The surface we are looking at has two parts: a stretch of β-strand with exposed backbone and acidic side chains, and beside it a helical face where hydrophobic residues sit among polar ones. It belongs to a RelE/ParE family toxin from a type II toxin-antitoxin system in Cyanobacteriota.

Here is the target: MNYELEIKAEALADLEGLTQVVRDRIATKINWLAENFEYITPQPLTGNLTFLYKLRVGDYRVLYSFSTEKKIITVHQIGHRRDIYRA

And here is our starting nanobody: QVQLVESGGGLVQPRGSLRLSCAASGFTFDNYQVSWYRQAPGKEREMVSTIYFRTGRINYSDSVKGRFTISRDNAKNTVYLHMNSLKPEDTAVYYCNAFTRFSFPWGQGTQVTVSS

A model of the two together, with the target as the first chain:
């Protein structure tokens, strides 16, 4: 069963700030994540105590959480790797 | 070309009702989600309601739950936001957004003003 996607307002705003080419590449990878999540080992953020995981898309990172019970992936933030850990 | 157009905004009295429409062209609402967002002056854009097309699940923000209803008409390729019991704090520009397989279109927005 494919996971449902939830894209939070903050992540949609992050996508608006990117070029169309970068947005499309990130969208493709997010969809791939949702379609294949049962075969993926989520990569947690290093050293954090939150329930956040990262998806790598070139120089960009997609920060997400998930619920195996609800079969939902929630995308919280999208940004360049050097910027993504700022408040 | 992929496009969303909001309509139905206007001036309404407190406790009044309004129906917003989000019409899509160039794609079909059959991917992941369509959301209504709003932005009041000086405030951050906030989610109001989301409909998830694959499961049919609907989510509302706590501030509108019980007062607003999101619905869809697939034949017209349109999503609606039915707003009831309107309050002055509902005053904002309302936007629809879709997360599709290939794009993230936003509409231009429609102004809702609830007079105090």
């Amino acid at each position: 069963m494919n996971y449902e996607l939830e894209i939070k307002a903050e992540a949609l705003a992050d996508l608006e700030g990117l070029t169309q080419v970068v947005r499309d590449r990130i969208a493709t990878k997010i969809n791939w994540l949702a379609e294949n999540f049962e075969y993926i080992t989520p990569q947690p953020l290093t050293g954090n105590l939150t329930f956040l995981y990262k998806l790598r898309v070139g120089d960009y990172r997609v920060l997400y959480s998930f619920s195996t019970e609800k079969k939902i992936i929630t995308v919280h933030q999208i940004g360049h790797r050097r910027d993504i850990y700022r408040a | 070309q992929v496009q969303l157009v909001e309509s139905g905004g206007g001036l309404v009295q407190p406790r009044g009702s309004l129906r917003l429409s989000c019409a899509a062209s160039g794609f079909t609402f059959d991917n992941y989600q369509v959301s209504w967002y709003r932005q009041a002056p000086g405030k951050e854009r906030e989610m109001v309601s989301t409909i998830y097309f694959r499961t049919g699940r609907i989510n509302y923000s706590d501030s509108v739950k019980g007062r607003f209803t999101i619905s869809r008409d697939n034949a017209k390729n349109t999503v609606y936001l039915h707003m009831n019991s309107l309050k002055p704090e509902d005053t904002a520009v309302y936007y629809c957004n879709a997360f599709t397989r290939f794009s993230f279109p936003w509409g231009q927005g429609t102004q809702v003003t609830v007079s105090s």

Every structure and outcome here is computed, with no experiment behind it. Numbering runs sequentially along each chain, not by an antibody scheme. Each trial edits the binder and is compared with the current lead, initially the starting design.

## Trial 1: Positions 53 and 101

Isoleucine in place of Phe53, with valine in place of Arg101, comes out behind in the prediction. Phe53, in CDR2, has no lasting target contact, while Arg101, in CDR3, forms a salt bridge with target Glu35. Valine cannot supply that charge, but the variant has no reliable placement, so the cause stays open.

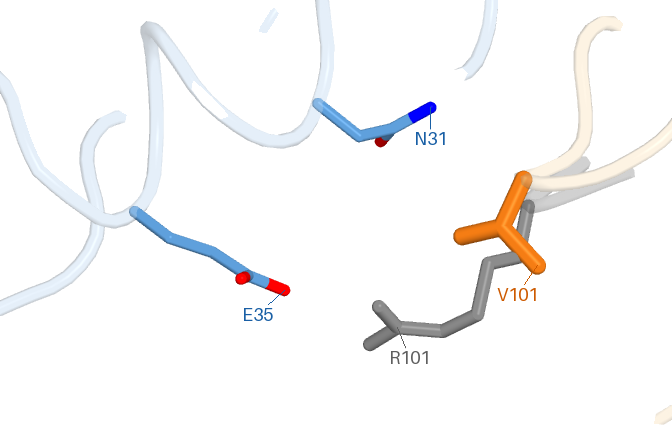
Valine in place of Arg101 near target Asn31 and Glu35, with the old side chain gray, the new one orange and target residues blue. The close-ups each come from a single predicted structure, whose polar contacts are dashed; the text counts only contacts that most of the models share.

## Trial 2: Positions 32 and 52

Arginine in place of Tyr32 and phenylalanine in place of Tyr52 are together predicted to be harmless. In CDR1, the arginine hydrogen-bonds to target Asn31, which tyrosine rested against, and pairs with target Glu35. In CDR2, removing the hydroxyl costs a hydrogen bond to target Glu6. Gains and losses may cancel, and we keep the starting design.

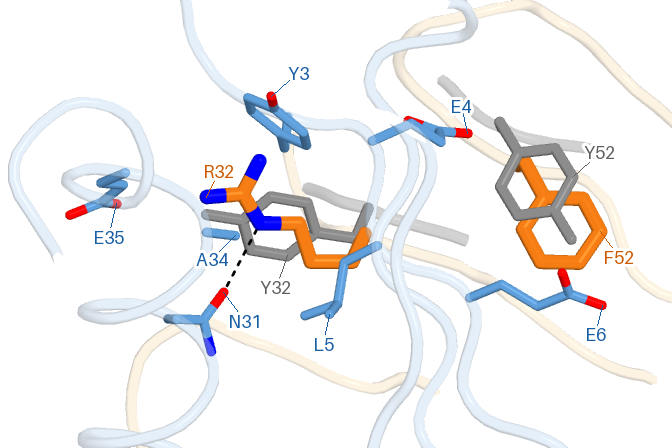
Arginine in place of Tyr32 and phenylalanine in place of Tyr52, with target Glu4, Glu6, Asn31 and Glu35.

## Trial 3: Positions 55 and 104

With serine in place of Thr55 and glycine in place of Phe104, the design falls behind in the prediction. Thr55 lies against target Glu4, and Phe104 covers target Leu15 and Arg23 on the helical face. Glycine plausibly leaves that patch bare, though how the variant sits is uncertain.

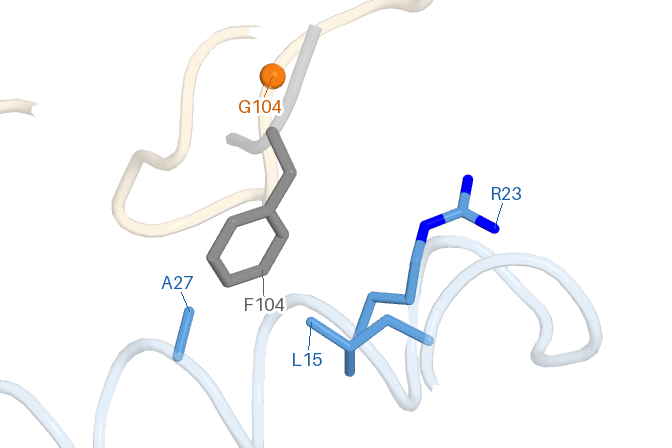
Glycine in place of Phe104, with target Leu15, Arg23 and Ala27.

## Trial 4: Positions 101 and 104

Leucine in place of Arg101, again with glycine in place of Phe104, is predicted to be harmful. CDR3 gives up both its charge partner for target Glu35 and its ring over target Leu15, and no dependable complex emerges. Both glycine variants trail, but neither isolates that edit.

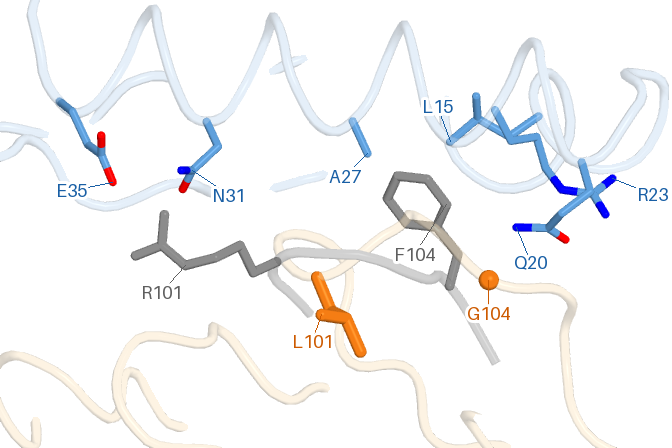
Leucine in place of Arg101 and glycine in place of Phe104, with target Leu15, Arg23 and Glu35.

## Trial 5: Positions 55 and 102

Tyrosine in place of Thr55 and asparagine in place of Phe102 leave the prediction about level. Tyrosine keeps the contact with target Glu4 and adds hydrogen bonds to it and to target Asn2. Position 102 only grazes the target with either side chain. Extra bonds bring no clear advantage, and the current lead stays.

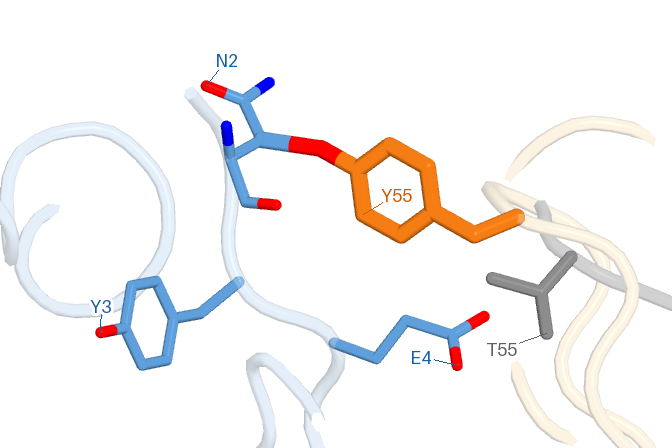
Tyrosine in place of Thr55, with target Asn2, Tyr3 and Glu4.

## Trial 6: Positions 29 and 52

Leucine in place of Phe29, with leucine in place of Tyr52, comes out far ahead in the prediction. Position 29, in CDR1, has no persistent contact before or after. Leu52 gives up tyrosine's hydrogen bond to target Glu6 and nestles against target Glu4, Glu6 and Ile72, while the backbones of binder Phe53 and Arg54 gain hydrogen bonds to target Glu4.

Leucine's shape may let CDR2 settle more closely along the strand, although an indirect effect from position 29 is possible. Both edits enter the current lead.

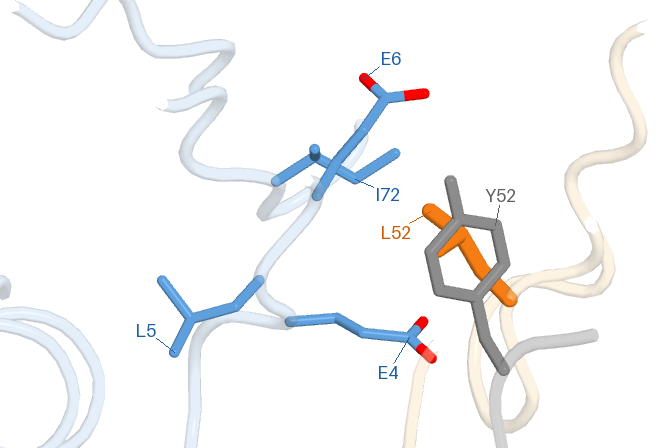
Leucine in place of Tyr52, with target Glu4, Leu5, Glu6 and Ile72.

## Trial 7: Positions 33 and 54

Valine in place of Gln33 and leucine in place of Arg54 are predicted to be very harmful together. Both original residues hydrogen-bond to the target's backbone: Gln33 at target Ile7, and Arg54 at target Asn2 and Lys71. Hydrocarbon side chains cannot do that, which may be why the variant finds no convincing fit.

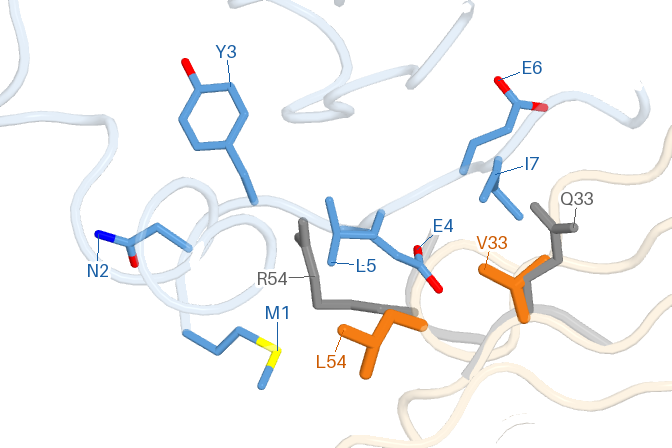
Valine in place of Gln33 and leucine in place of Arg54, laid onto the earlier pose beside target Asn2, Glu4 and Ile7.

## Trial 8: Positions 58 and 101

Threonine in place of Ile58, with valine in place of Arg101, lands far behind in the prediction. Neither residue at 58 holds a target contact. Valine still touches target Asn31 but loses the hydrogen bond to it and the salt bridge to target Glu35. Elsewhere, binder Asn59 loses its hydrogen bond to target Glu6, so the damage could come from either loop.

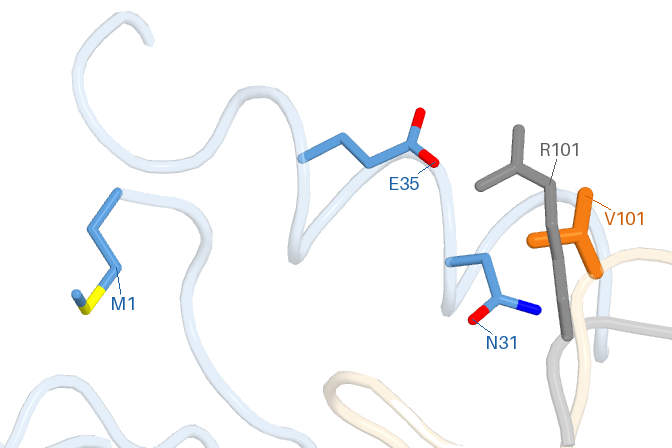
Valine in place of Arg101, with target Asn31 and Glu35.

## Trial 9: Positions 57 and 104

Now take leucine in place of Arg57 and leucine in place of Phe104, a pair predicted to be harmful. Leu57 still meets target Ile72 and removes a positive charge near target Lys70, but sacrifices a salt bridge to target Glu6. Leu104 keeps the ring's partners except target Glu16. Either loss could matter.

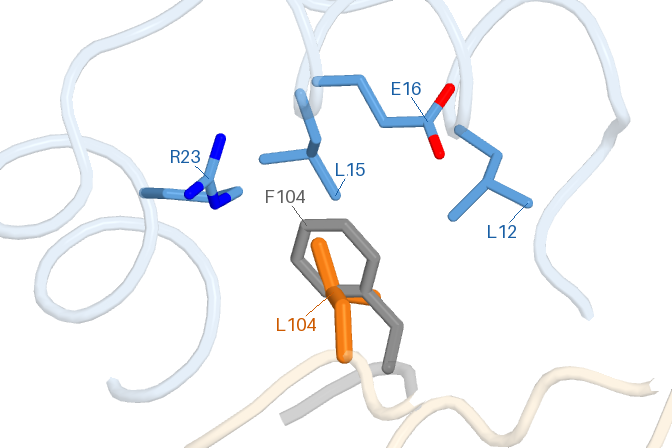
Leucine in place of Phe104, with target Leu12, Leu15, Glu16 and Arg23.

## Trial 10: Positions 52 and 101

Tyrosine in place of Leu52 and valine in place of Arg101 put the design far behind in the prediction. We remove the leucine beside target Ile72 and the charge facing target Glu35. The new arrangement is too uncertain to read, but the outcome fits a preference for leucine at 52.

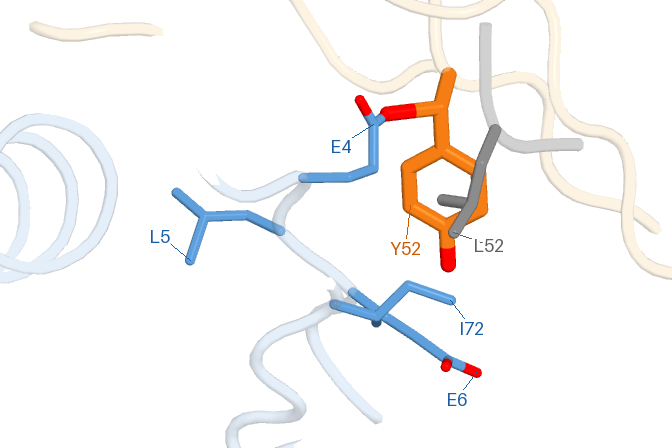
Tyrosine in place of Leu52, with target Glu4, Glu6 and Ile72.

## Trial 11: Positions 52 and 55

Pairing tyrosine in place of Leu52 with glycine in place of Thr55 is predicted to be very harmful. In the current lead, Thr55 hydrogen-bonds to target Glu4 through both backbone and side chain, and joins Leu52 against target Ile72. Glycine removes the hydroxyl and may loosen the loop, though we have no trustworthy complex to check.

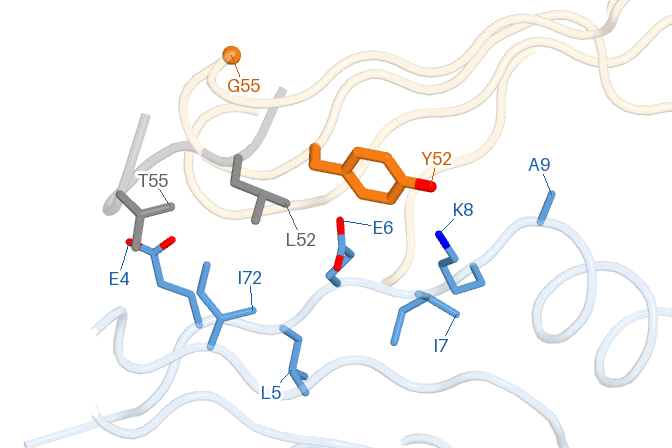
Tyrosine in place of Leu52 and glycine in place of Thr55, with target Glu4, Glu6 and Ile72.

## Trial 12: Positions 52 and 57

Asparagine in place of Leu52, with glutamate in place of Arg57, comes out far behind in the prediction. A polar amide replaces the leucine next to target Ile72, and a negative charge replaces the partner of target Glu6. Repulsion from this acidic strand is a reasonable guess, but the variant's position is unresolved.

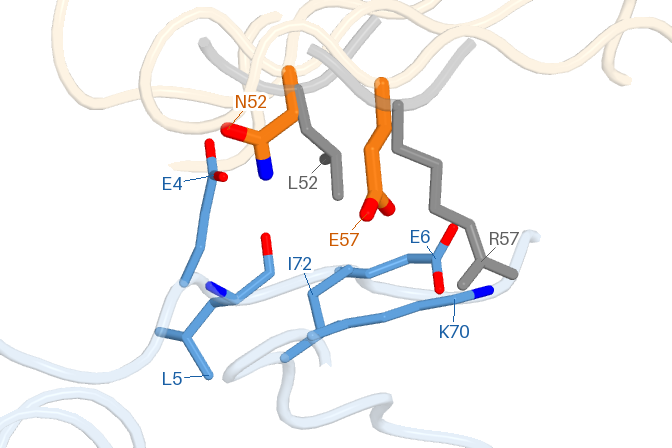
Asparagine in place of Leu52 and glutamate in place of Arg57, laid onto the earlier pose beside target Glu6, Lys70 and Ile72.

## Trial 13: Positions 30 and 101

Asparagine in place of Asp30 and valine in place of Arg101 are together predicted to be helpful. Position 30 makes no regular contact either way. Valine trades arginine's polar bonds with target Asn31 and Glu35 for hydrophobic contact with target Leu5, Ala27 and Ile30. Its neighbor Phe102 now lies against target Ala27, Thr28 and Asn31.

Remember that this same valine appears in three variants that fall behind. Its value seems to depend on the accompanying edit and on how CDR3 settles, and the contacts do not reveal what Asn30 contributes. We carry both edits forward.

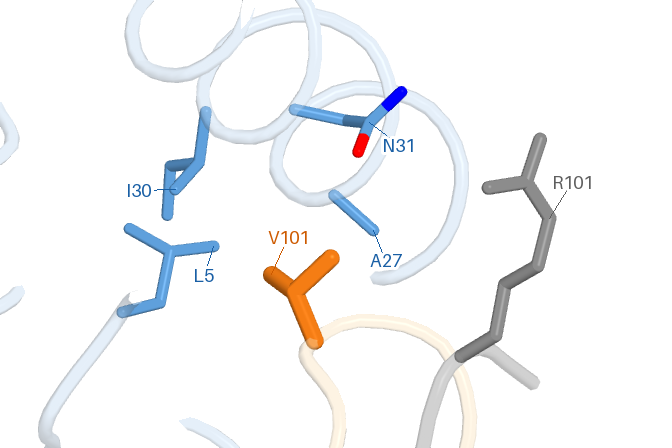
Valine in place of Arg101, with the old binder laid onto the new pose beside target Leu5, Ala27, Ile30 and Asn31.

## Trial 14: Positions 53 and 102

With leucine in place of Phe53 and methionine in place of Phe102, the design drops far behind in the prediction. Phe53 bonds to target Glu4 through its backbone, which leucine could also do. Suspicion therefore leans toward losing the flat ring against target Ala27, Thr28 and Asn31, although the variant cannot be placed reliably.

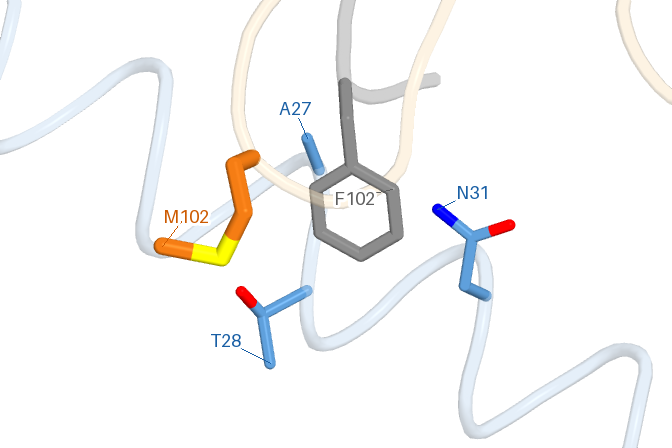
Methionine in place of Phe102, with target Ala27, Thr28 and Asn31.

## Trial 15: Positions 53 and 100

Isoleucine in place of Phe53, with serine in place of Thr100, comes out ahead in the prediction. Neither new residue stays in touch with the target, and position 53 loses its backbone bond to target Glu4. Binder Arg54 gains a salt bridge to that glutamate, while Leu52 loses contact with target Glu4 and Ile72. These mixed changes do not clearly explain the gain. Both edits join the current lead.

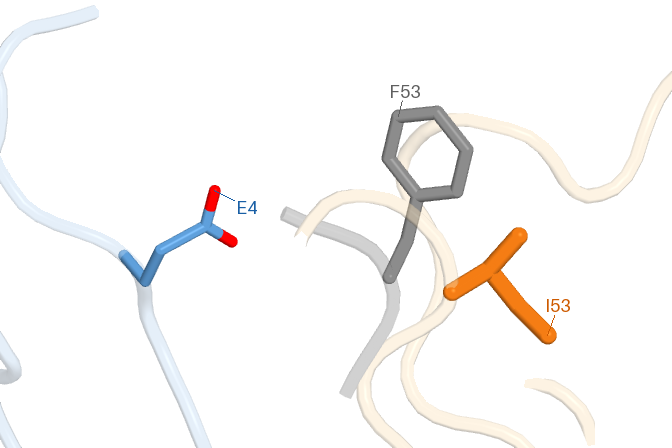
Isoleucine in place of Phe53, with target Glu4.

## Trial 16: Positions 52 and 99

Isoleucine in place of Leu52 and leucine in place of Phe99 are predicted to be very harmful as a pair. Leu52 rests on target Glu6, and Phe99, in CDR3, on target Ile7. Both replacements remain hydrophobic, yet no clear binding arrangement survives, suggesting that shape matters at one or both sites.

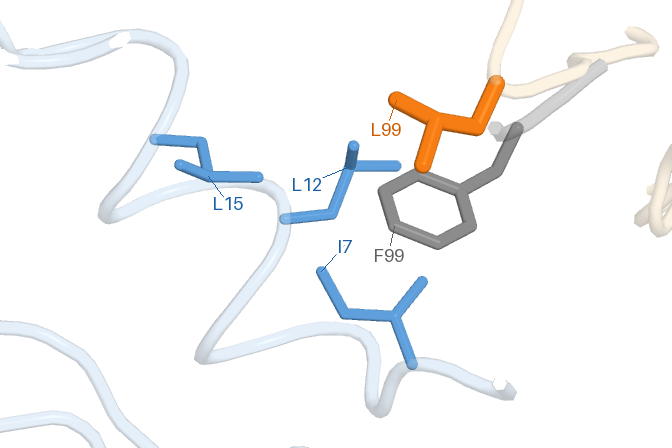
Leucine in place of Phe99, laid onto the earlier pose beside target Ile7, Leu12 and Leu15.

## Trial 17: Positions 33 and 104

Asparagine in place of Gln33 and isoleucine in place of Phe104 send the design far behind in the prediction. The shorter amide may not reach the backbone of target Ile7, and isoleucine may cover target Leu12, Leu15 and Arg23 less well than a ring. The modelled complex is too doubtful to tell.

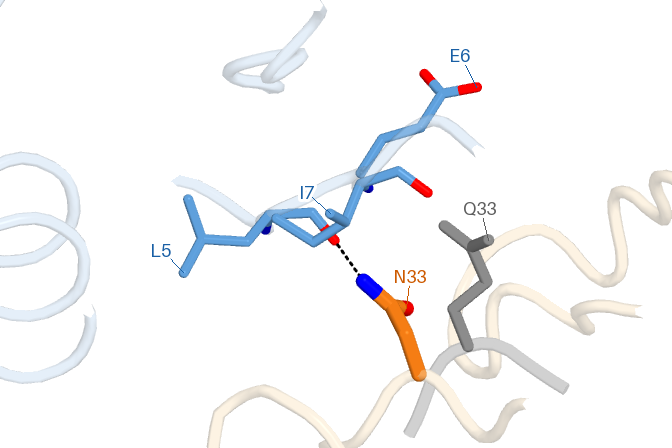
Asparagine in place of Gln33, with target Leu5, Glu6 and Ile7.

## Trial 18: Positions 33 and 102

Phenylalanine in place of Gln33, with leucine in place of Phe102, is predicted to be very harmful. The first edit removes the amide that bonds to target Ile7, and the second removes the ring against target Ala27 and Asn31. Either could explain why the binder has no well-defined seat.

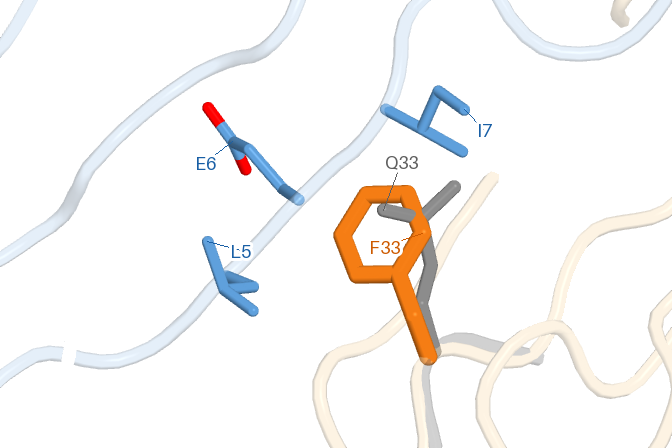
Phenylalanine in place of Gln33, laid onto the earlier pose beside target Leu5, Glu6 and Ile7.

## Trial 19: Positions 54 and 101

Lysine in place of Arg54 and leucine in place of Val101 are predicted to be harmless. Lysine preserves the salt bridge to target Glu4. Leucine keeps contact with target Ala27 and Ile30 and extends to target Leu5 and Asn31, while binder Phe102 lets go of that asparagine. With similar chemistry and no clear gain, the current lead stands.

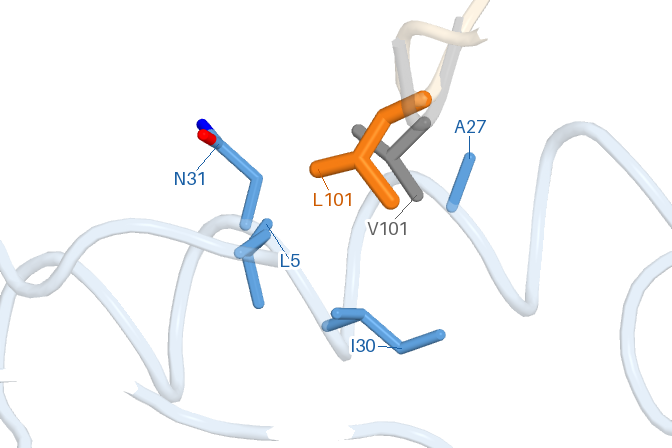
Leucine in place of Val101, with target Leu5, Ala27, Ile30 and Asn31.

## What this target wants

The best design comes from trial 15 and is far ahead of the start in the prediction. It carries Leu29, Asn30, Leu52, Ile53, Ser100 and Val101.

Here is its sequence: QVQLVESGGGLVQPRGSLRLSCAASGFTLNNYQVSWYRQAPGKEREMVSTILIRTGRINYSDSVKGRFTISRDNAKNTVYLHMNSLKPEDTAVYYCNAFSVFSFPWGQGTQVTVSS

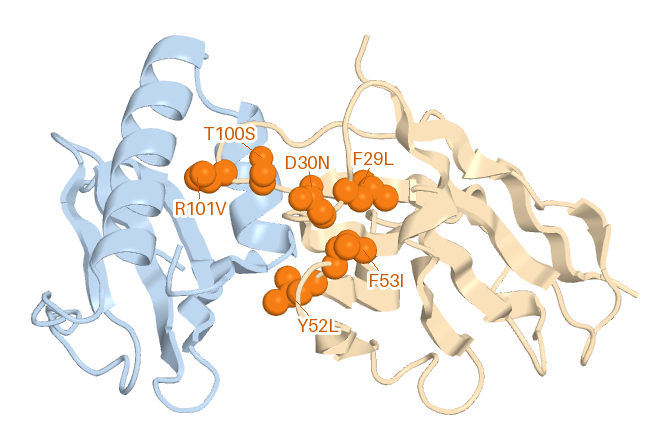
The final complex, with the target pale blue, the binder pale orange and side chains that differ from the start as orange spheres.

Because the edits come in pairs, preferences at single positions are inferences. Along the strand, the predictions favor glutamine at binder position 33 to reach the backbone of target Ile7, leucine at 52 against target Glu6, and threonine at 55 beside target Glu4. They also favor positive partners for those glutamates: arginine or lysine at 54, and arginine at 57.

Toward the helices, they favor hydrophobic cover. Binder Phe99 meets target Ile7, Phe102 meets target Ala27 and Asn31, and Phe104 spans target Leu12, Leu15 and Arg23. Valine or leucine suits position 101 when it reaches target Ala27 and Ile30. The binder's framework residues Tyr37 and Trp106, never edited, complete the patch around target Leu12.

The predictions argue against removing or reversing CDR2's positive charges, replacing Gln33, putting glycine at contact positions, or exchanging the CDR3 rings for nonaromatic side chains once they lie against the target.